The target is p18 from Myxoctovirus.

Target sequence: MTCIGIHVTASGMRTATKALRLDASEVQRVANLRWAKGRGLADFTGPVEDYLLKSARLFHTTPRLHGRQVWWFGPSKCGSMALVYVELLSRPLWERHLAELAAAQS

Starting minibinder sequence: SRYVAEYRARLFDAFDSIASEAPEPSVERLRAEGRRVLDSGEGDMPESERREIIDFAIEQFRERTGQ

In silico complex, binder last:
């Protein structure tokens, strides 16, 4: 058996449904989408980048963001990536990011 | 056998359980529970790394809950 697409762990499933109120039947499809299309570390600066880098280092995970949604991916036993945790970026960090974007556009 | 990547979910679940029983749990109580969670896992993670993970998780939990 080979892994096809993102492996959704029990922790990934539970946190995605809890944090985002996604229907469990949608988590696999959305996880694949976020891994492929989500924003990575290069898209962030300042305190948001600092948080993402520290969290990635400590938990051995890679983030993909869609809005405030942070989808965290780790290694899988079959060599693909696994969804292990989903959270919403904290309100202070997200507001800081939006302010930075607004300033850059002005 | 657990990956370090899965400890994040386990730590926050444990902290949520503590907070559901008693709001605003002490740092000492959170640290003790974080230690329990990591000690029950498989692995040979260095002690200093364990402390850093636990302290980071507590910091994030308290920020998330407004403490």
């Amino acid at each position: 058996m080979t892994c096809i697409g993102i492996h959704v762990t029990a922790s990934g499933m539970r946190t995605a449904t809890k944090a985002l109120r996604l229907d469990a039947s949608e988590v696999q499809r959305v996880a694949n989408l976020r891994w492929a299309k989500g924003r990575g570390l290069a898209d962030f600066t300042g305190p948001v980048e600092d948080y993402l880098l520290k969290s990635a280092r400590l938990f051995h995970t890679t983030p993909r963001l869609h809005g405030r949604q942070v989808w965290w991916f780790g290694p899988s036993k079959c060599g693909s990536m696994a969804l292990v945790y989903v959270e919403l970026l904290s309100r202070p960090l997200w507001e800081r990011h939006l302010a930075e974007l607004a300033a850059a556009q002005s | 056998s657990r990956y370090v990547a899965e400890y994040r979910a386990r730590l926050f679940d444990a902290f949520d359980s503590i907070a559901s029983e008693a709001p605003e749990p002490s740092v000492e109580r959170l640290r003790a529970e974080g230690r329990r969670v990591l000690d029950s896992g498989e692995g040979d993670m260095p002690e200093s790394e364990r402390r850093e993970i636990i302290d980071f998780a507590i910091e994030q939990f308290r920020e998330r809950t407004g403490q």

All structures and outcomes here are a model's predictions, plausible but unconfirmed by measurement.

The first candidate, V4S/E49N/I53W, is strongly disfavored by the calculation relative to the starting design, our reference until a candidate improves on it. The binder's Val4 rests against target Phe59 and His60, and its Ile53 against Leu58 and Phe59, while its Glu49 only grazes His60. Serine is more polar and tryptophan much bulkier than the residues they replace, so either might spoil this packing, but no reliable complex emerges to show it.

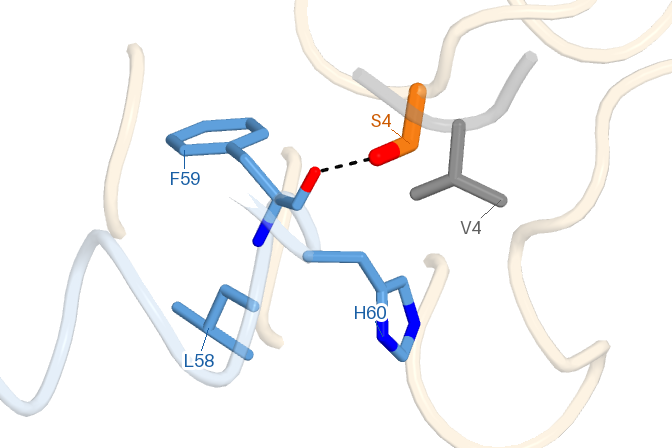
V4S near target Leu58, Phe59 and His60, with the old side chain gray, the new one orange and target residues blue. Only one of the repeated predictions is pictured each time, with dashes for its possible hydrogen bonds; only those that persist from model to model count as bonds in the text.

For A5L/F12I/I53S, the predicted effect is negative. Binder Leu5 reaches target Gly74 and Pro75 but loses alanine's backbone hydrogen bond to Phe59. Binder Ile12 scarcely meets target Tyr85, and Ser53 trades nonpolar packing for a hydrogen bond to the target's Leu58 backbone. The new contacts apparently do not repay the losses.

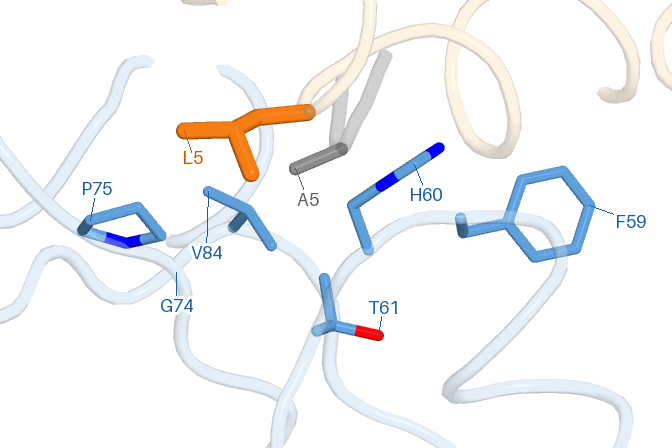
A5L with target Phe59, His60, Pro75 and Val84.

R8I/E52T/Q60P is computed to be highly unfavorable. The swaps remove binder Arg8, which hydrogen-bonds to target Ser55 and Thr61 and pairs with Glu87, and binder Glu52, which pairs with target Arg57. Proline may also distort the binder's third helix where it meets target Tyr51. Without a dependable pose, these remain possibilities.

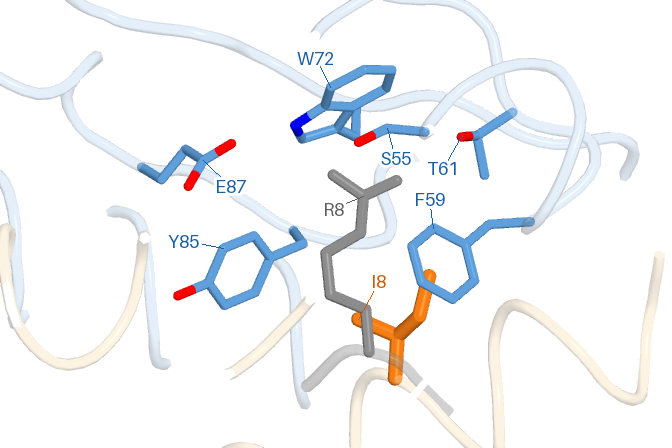
R8I among target Ser55, Phe59, Thr61 and Glu87.

E52R/Q60W/T65A has a large negative predicted effect, and the binder's placement becomes uncertain. Arginine at 52 would face the target's Arg57, turning attraction into repulsion, and tryptophan might crowd target Tyr51. Binder Thr65 has no lasting contact to lose.

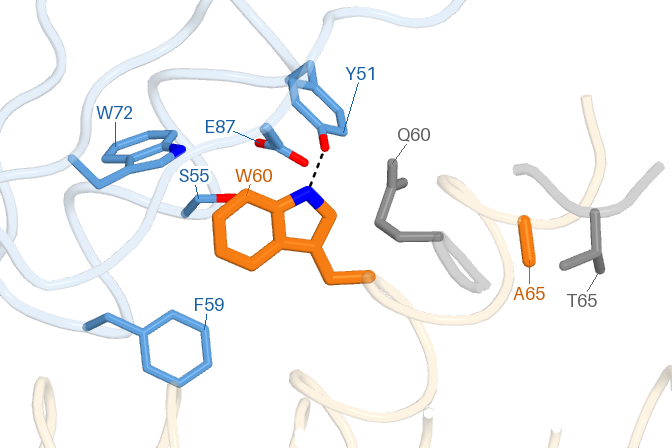
Q60W and T65A with target Tyr51, Trp72 and Glu87.

The calculation disfavors Y3L/V4D/I53L. Binder Leu53 preserves packing against target Leu58 and Phe59, and Leu3 picks up target His60, but Asp4 gives up valine's contacts, plausibly because a charge suits that nonpolar spot poorly. The binder also loses Ala5's backbone hydrogen bond and Asp16's salt bridge to target Lys18.

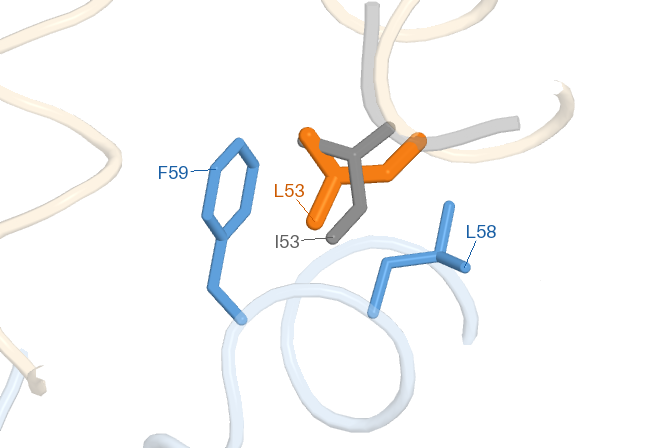
I53L beside target Leu58 and Phe59.

The predicted effect of Y3F/Y7W/I53T is about neutral, so the reference stays. The binder's aromatic residues at 3 and 7 make little contact before or after, and its Thr53 keeps target Phe59 but releases Leu58. A new hydrogen bond from binder Glu49 to target His60 may offset contacts lost at binder Val4 and Ala5.

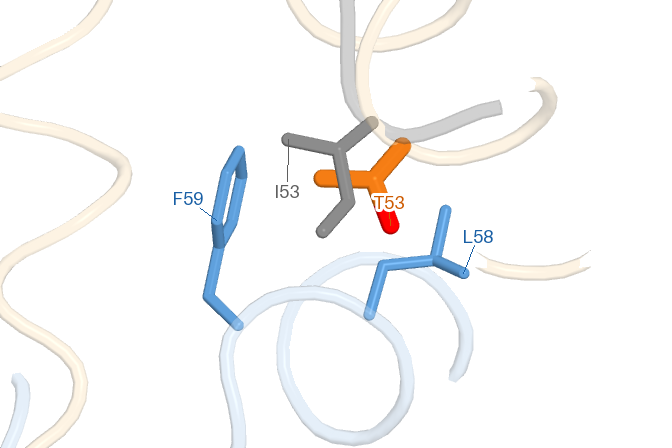
I53T beside target Leu58 and Phe59.

A5E/F56L/Q60W is strongly disfavored by the calculation. In the reference, binder Phe56 spreads across a target helix, touching Tyr51, Lys54, Ser55, Leu58 and Phe59. Leucine probably covers less of it, and glutamate at 5 would put a charge near target Val84, though the complex is too uncertain to confirm either idea.

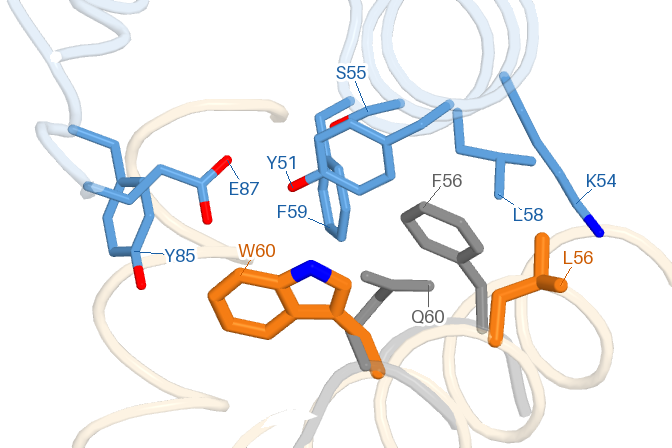
Q60W and F56L overlaid on the reference pose, near target Tyr51, Leu58 and Phe59.

V4W/E63Q/R64M is computed to be very unfavorable. Binder Trp4 retains target His60 but not Phe59. Position 63 loses only a glancing contact with target Ser90, whereas Met64 forfeits arginine's salt bridge to target Glu87 and hydrogen bond to Tyr85. Losses on both binder helices may contribute.

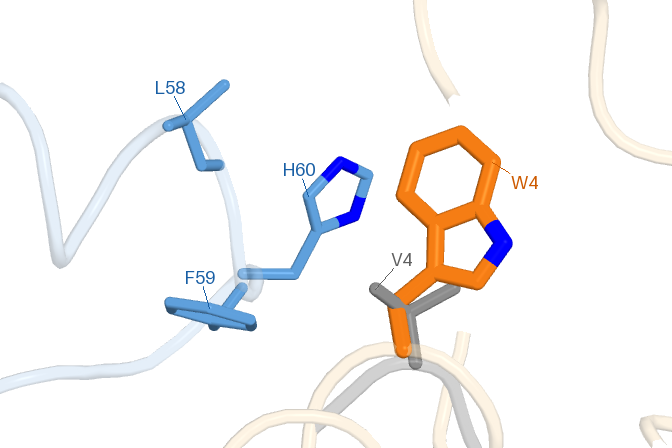
V4W with target Leu58, Phe59 and His60.

With A9M/F56N/Q60E, the predicted effect is strongly negative, and no trustworthy pose results. Small, polar asparagine seems a poor substitute for the ring of binder Phe56. Methionine may be too large where binder Ala9 meets target Tyr85, and glutamate adds a charge beside target Tyr51.

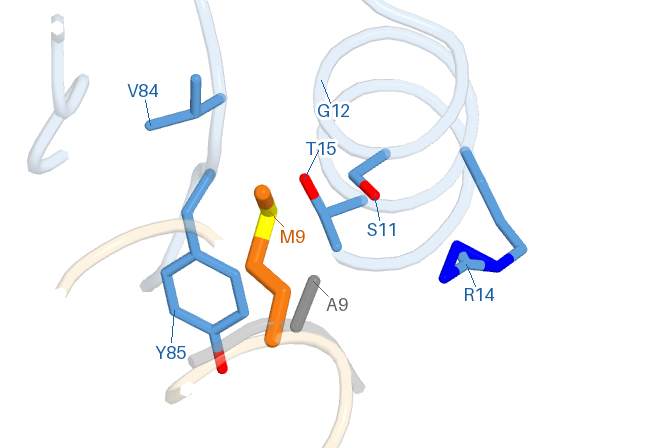
A9M overlaid on the reference pose, near target Ser11, Val84 and Tyr85.

E6Y/E63D/R64K is favored by the calculation and becomes the reference. Where binder Glu6 merely brushes target Thr9 and Val84, tyrosine packs against both, its ring offering a broader, less polar surface. Binder Lys64 keeps the salt bridge to target Glu87 without the Tyr85 hydrogen bond, Asp63 has no stable partner, and binder Arg2 gains contact with target Pro75. Tyrosine is a likely contributor, but it is not tested alone.

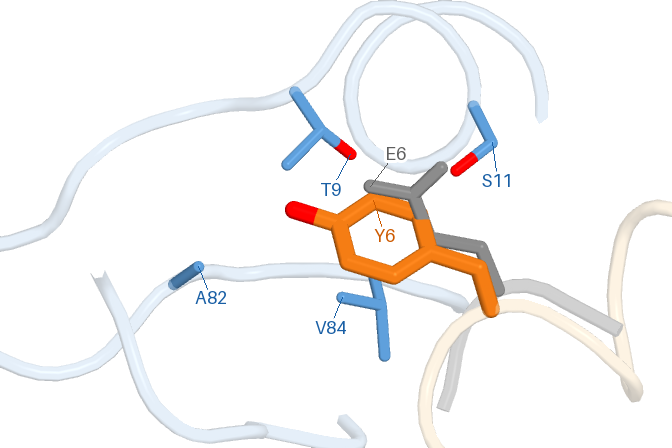
E6Y with target Thr9, Ser11, Ala82 and Val84.

Against this new reference, V4T/F56N is computed to be highly unfavorable. Both swaps put polar groups where the binder meets target Phe59, and asparagine also removes the ring lying along the target helix. Lost hydrophobic packing is a reasonable inference, although the binding arrangement is unresolved.

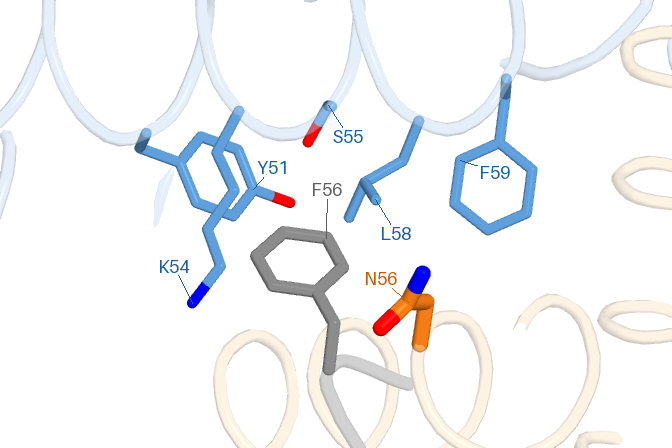
F56N facing target Tyr51, Lys54, Ser55, Leu58 and Phe59.

The predicted effect of Y7M/R8P is positive, and both swaps carry forward. Binder Met7 lies against target Phe59, as tyrosine does in the reference. Binder Pro8 keeps contact with target Phe59 and Tyr85 but gives up Trp72 and the hydrogen bonds to Ser55 and Thr61. Meanwhile, binder Asp13 gains a salt bridge to target Lys18. A compact nonpolar residue may be cheaper to bury than arginine, though the contacts alone do not clearly explain the gain.

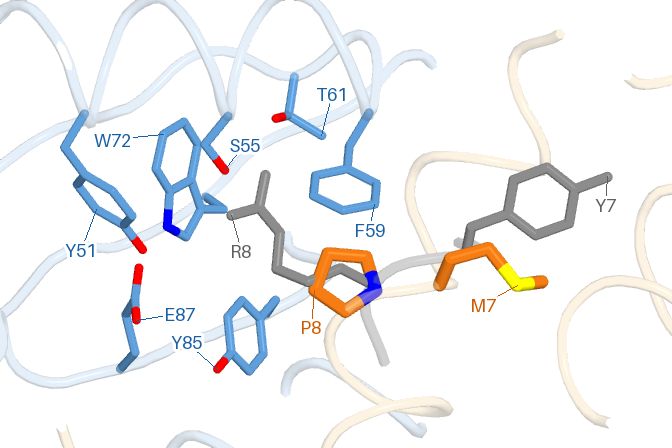
R8P and Y7M among target Ser55, Phe59, Thr61 and Tyr85.

The calculation strongly disfavors F56L/K64Q. Binder Leu56 still reaches target Tyr51, Lys54 and Ser55, but no longer the hydrophobic Leu58 and Phe59. Binder Gln64 keeps a hydrogen bond to the target's Leu88 backbone and touches Ser90, yet lacks the charge to pair with Glu87. Binder Phe12 also loses its packing against target Tyr85.

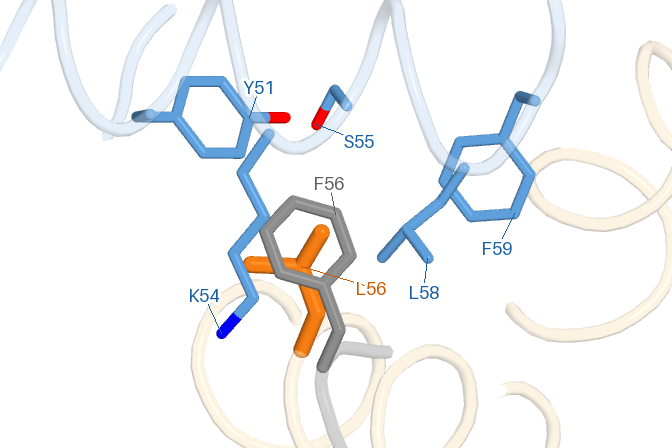
F56L facing target Tyr51, Lys54, Ser55, Leu58 and Phe59.

A5P/F12M/Q60S is computed to be favorable and becomes the reference. All three positions make lighter contact: Pro5 loses the backbone hydrogen bond to target Phe59, while Met12 and Ser60 only skim target Tyr85 and Tyr51, respectively. However, binder Ala9 regains packing against Tyr85, and binder Lys64 hydrogen-bonds to it. The helices may settle better, or proline may stiffen the start of the first helix, but the cause is unclear.

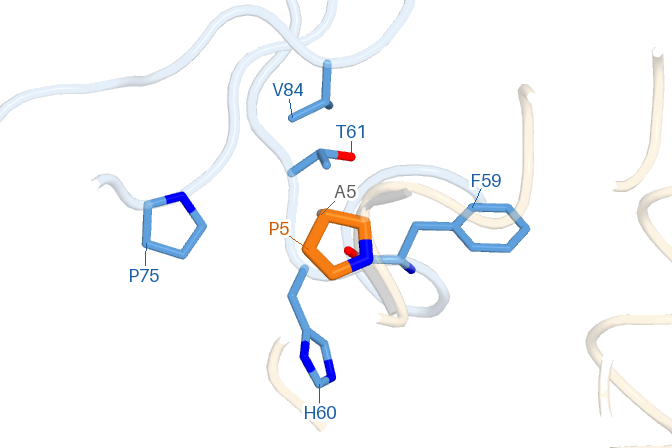
A5P near target Phe59, His60, Thr61, Pro75 and Val84.

For Y6Q/E52G/I53M, the predicted effect is sharply negative, with no well-defined complex. Glutamine replaces the ring covering target Thr9, Ser11 and Val84. Glycine removes the salt bridge to target Arg57 and may loosen the binder's helix, while methionine puts a more flexible chain against target Leu58 and Phe59.

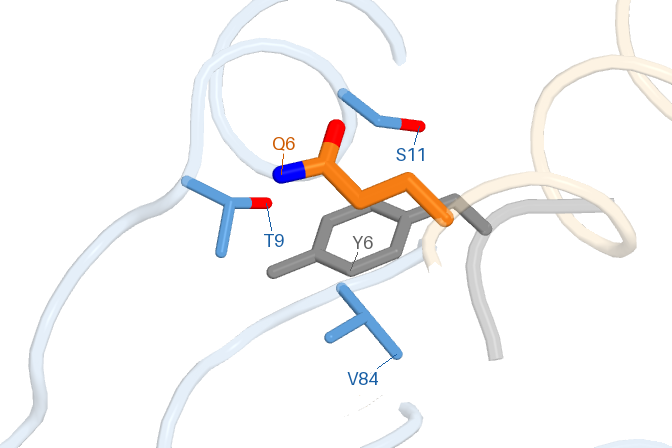
Y6Q with target Thr9, Ser11 and Val84.

D16K/I53L/F56L is heavily disfavored by the calculation. Lysine would confront target Lys18 with a like charge where aspartate forms a salt bridge, and the leucines reshape the surface offered to target Leu58 and Phe59. The binder cannot be placed reliably, so both explanations are tentative.

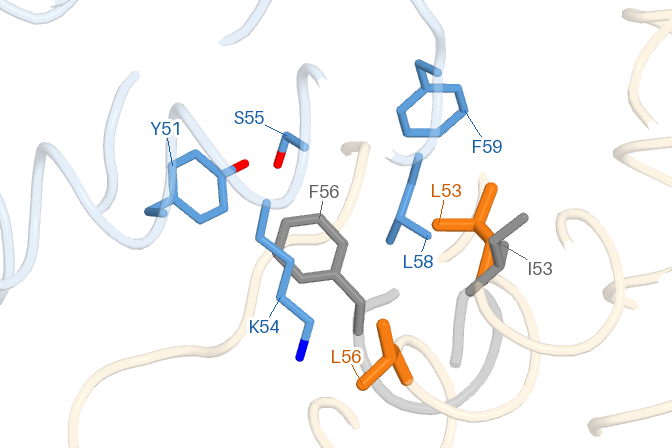
F56L and I53L with target Tyr51, Leu58 and Phe59.

A9L/D13N is computed to be very unfavorable, again leaving the pose in doubt. Leucine, like methionine earlier, may not fit where binder Ala9 approaches target Tyr85. Asparagine resembles aspartate in shape but lacks the charge that pairs with target Arg14 and Lys18.

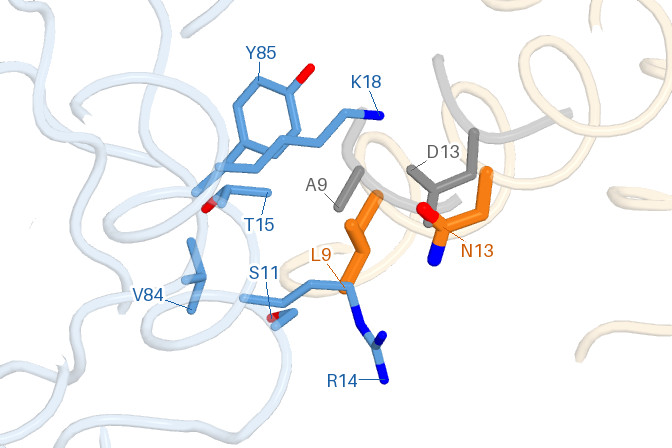
A9L and D13N near target Arg14, Lys18 and Tyr85.

F56I/D63V has a strongly negative predicted effect and yields no convincing pose. Isoleucine is hydrophobic, but its branched shape probably cannot reproduce the broad contact of binder Phe56. Valine also cannot make the hydrogen bond that binder Asp63 now forms with target Ser90.

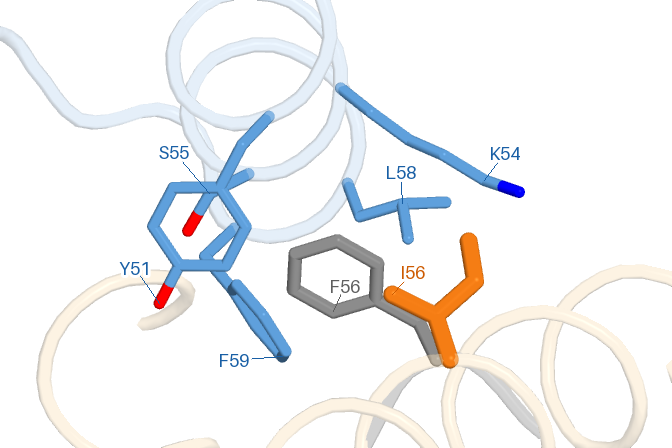
F56I overlaid on the reference pose, facing target Tyr51, Leu58 and Phe59.

The best design overall combines E6Y/E63D/R64K, Y7M/R8P and A5P/F12M/Q60S, and the calculation strongly favors it over the start.

Final sequence: SRYVPYMPARLMDAFDSIASEAPEPSVERLRAEGRRVLDSGEGDMPESERREIIDFAIESFRDKTGQ

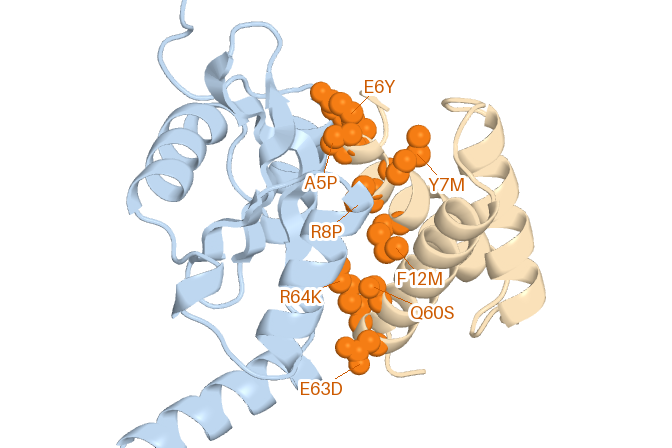
The final complex, with the target pale blue, the binder pale orange and side chains that differ from the start as orange spheres.

The predictions favor a binder whose first and third helices cover the target's Leu58, Phe59 and Tyr85 with nonpolar side chains. On the binder, that means phenylalanine at 56, supported by Val4, Met7 and Ile53, with compact residues at 8 and 9. A ring at 6 extends the packing to target Thr9 and Val84, while positions 5, 12 and 60 tolerate light contact.

Around this core, the predictions favor complementary charges: acids at 13 and 16 for target Arg14 and Lys18, an acid at 52 for target Arg57, and a base at 64 for target Glu87. They argue against neutralizing or reversing these charges, enlarging position 9, making position 4 polar or bulky, and replacing binder Phe56. Every candidate lacking that ring is strongly disfavored, although swaps always come in groups, so each position's individual role remains an inference.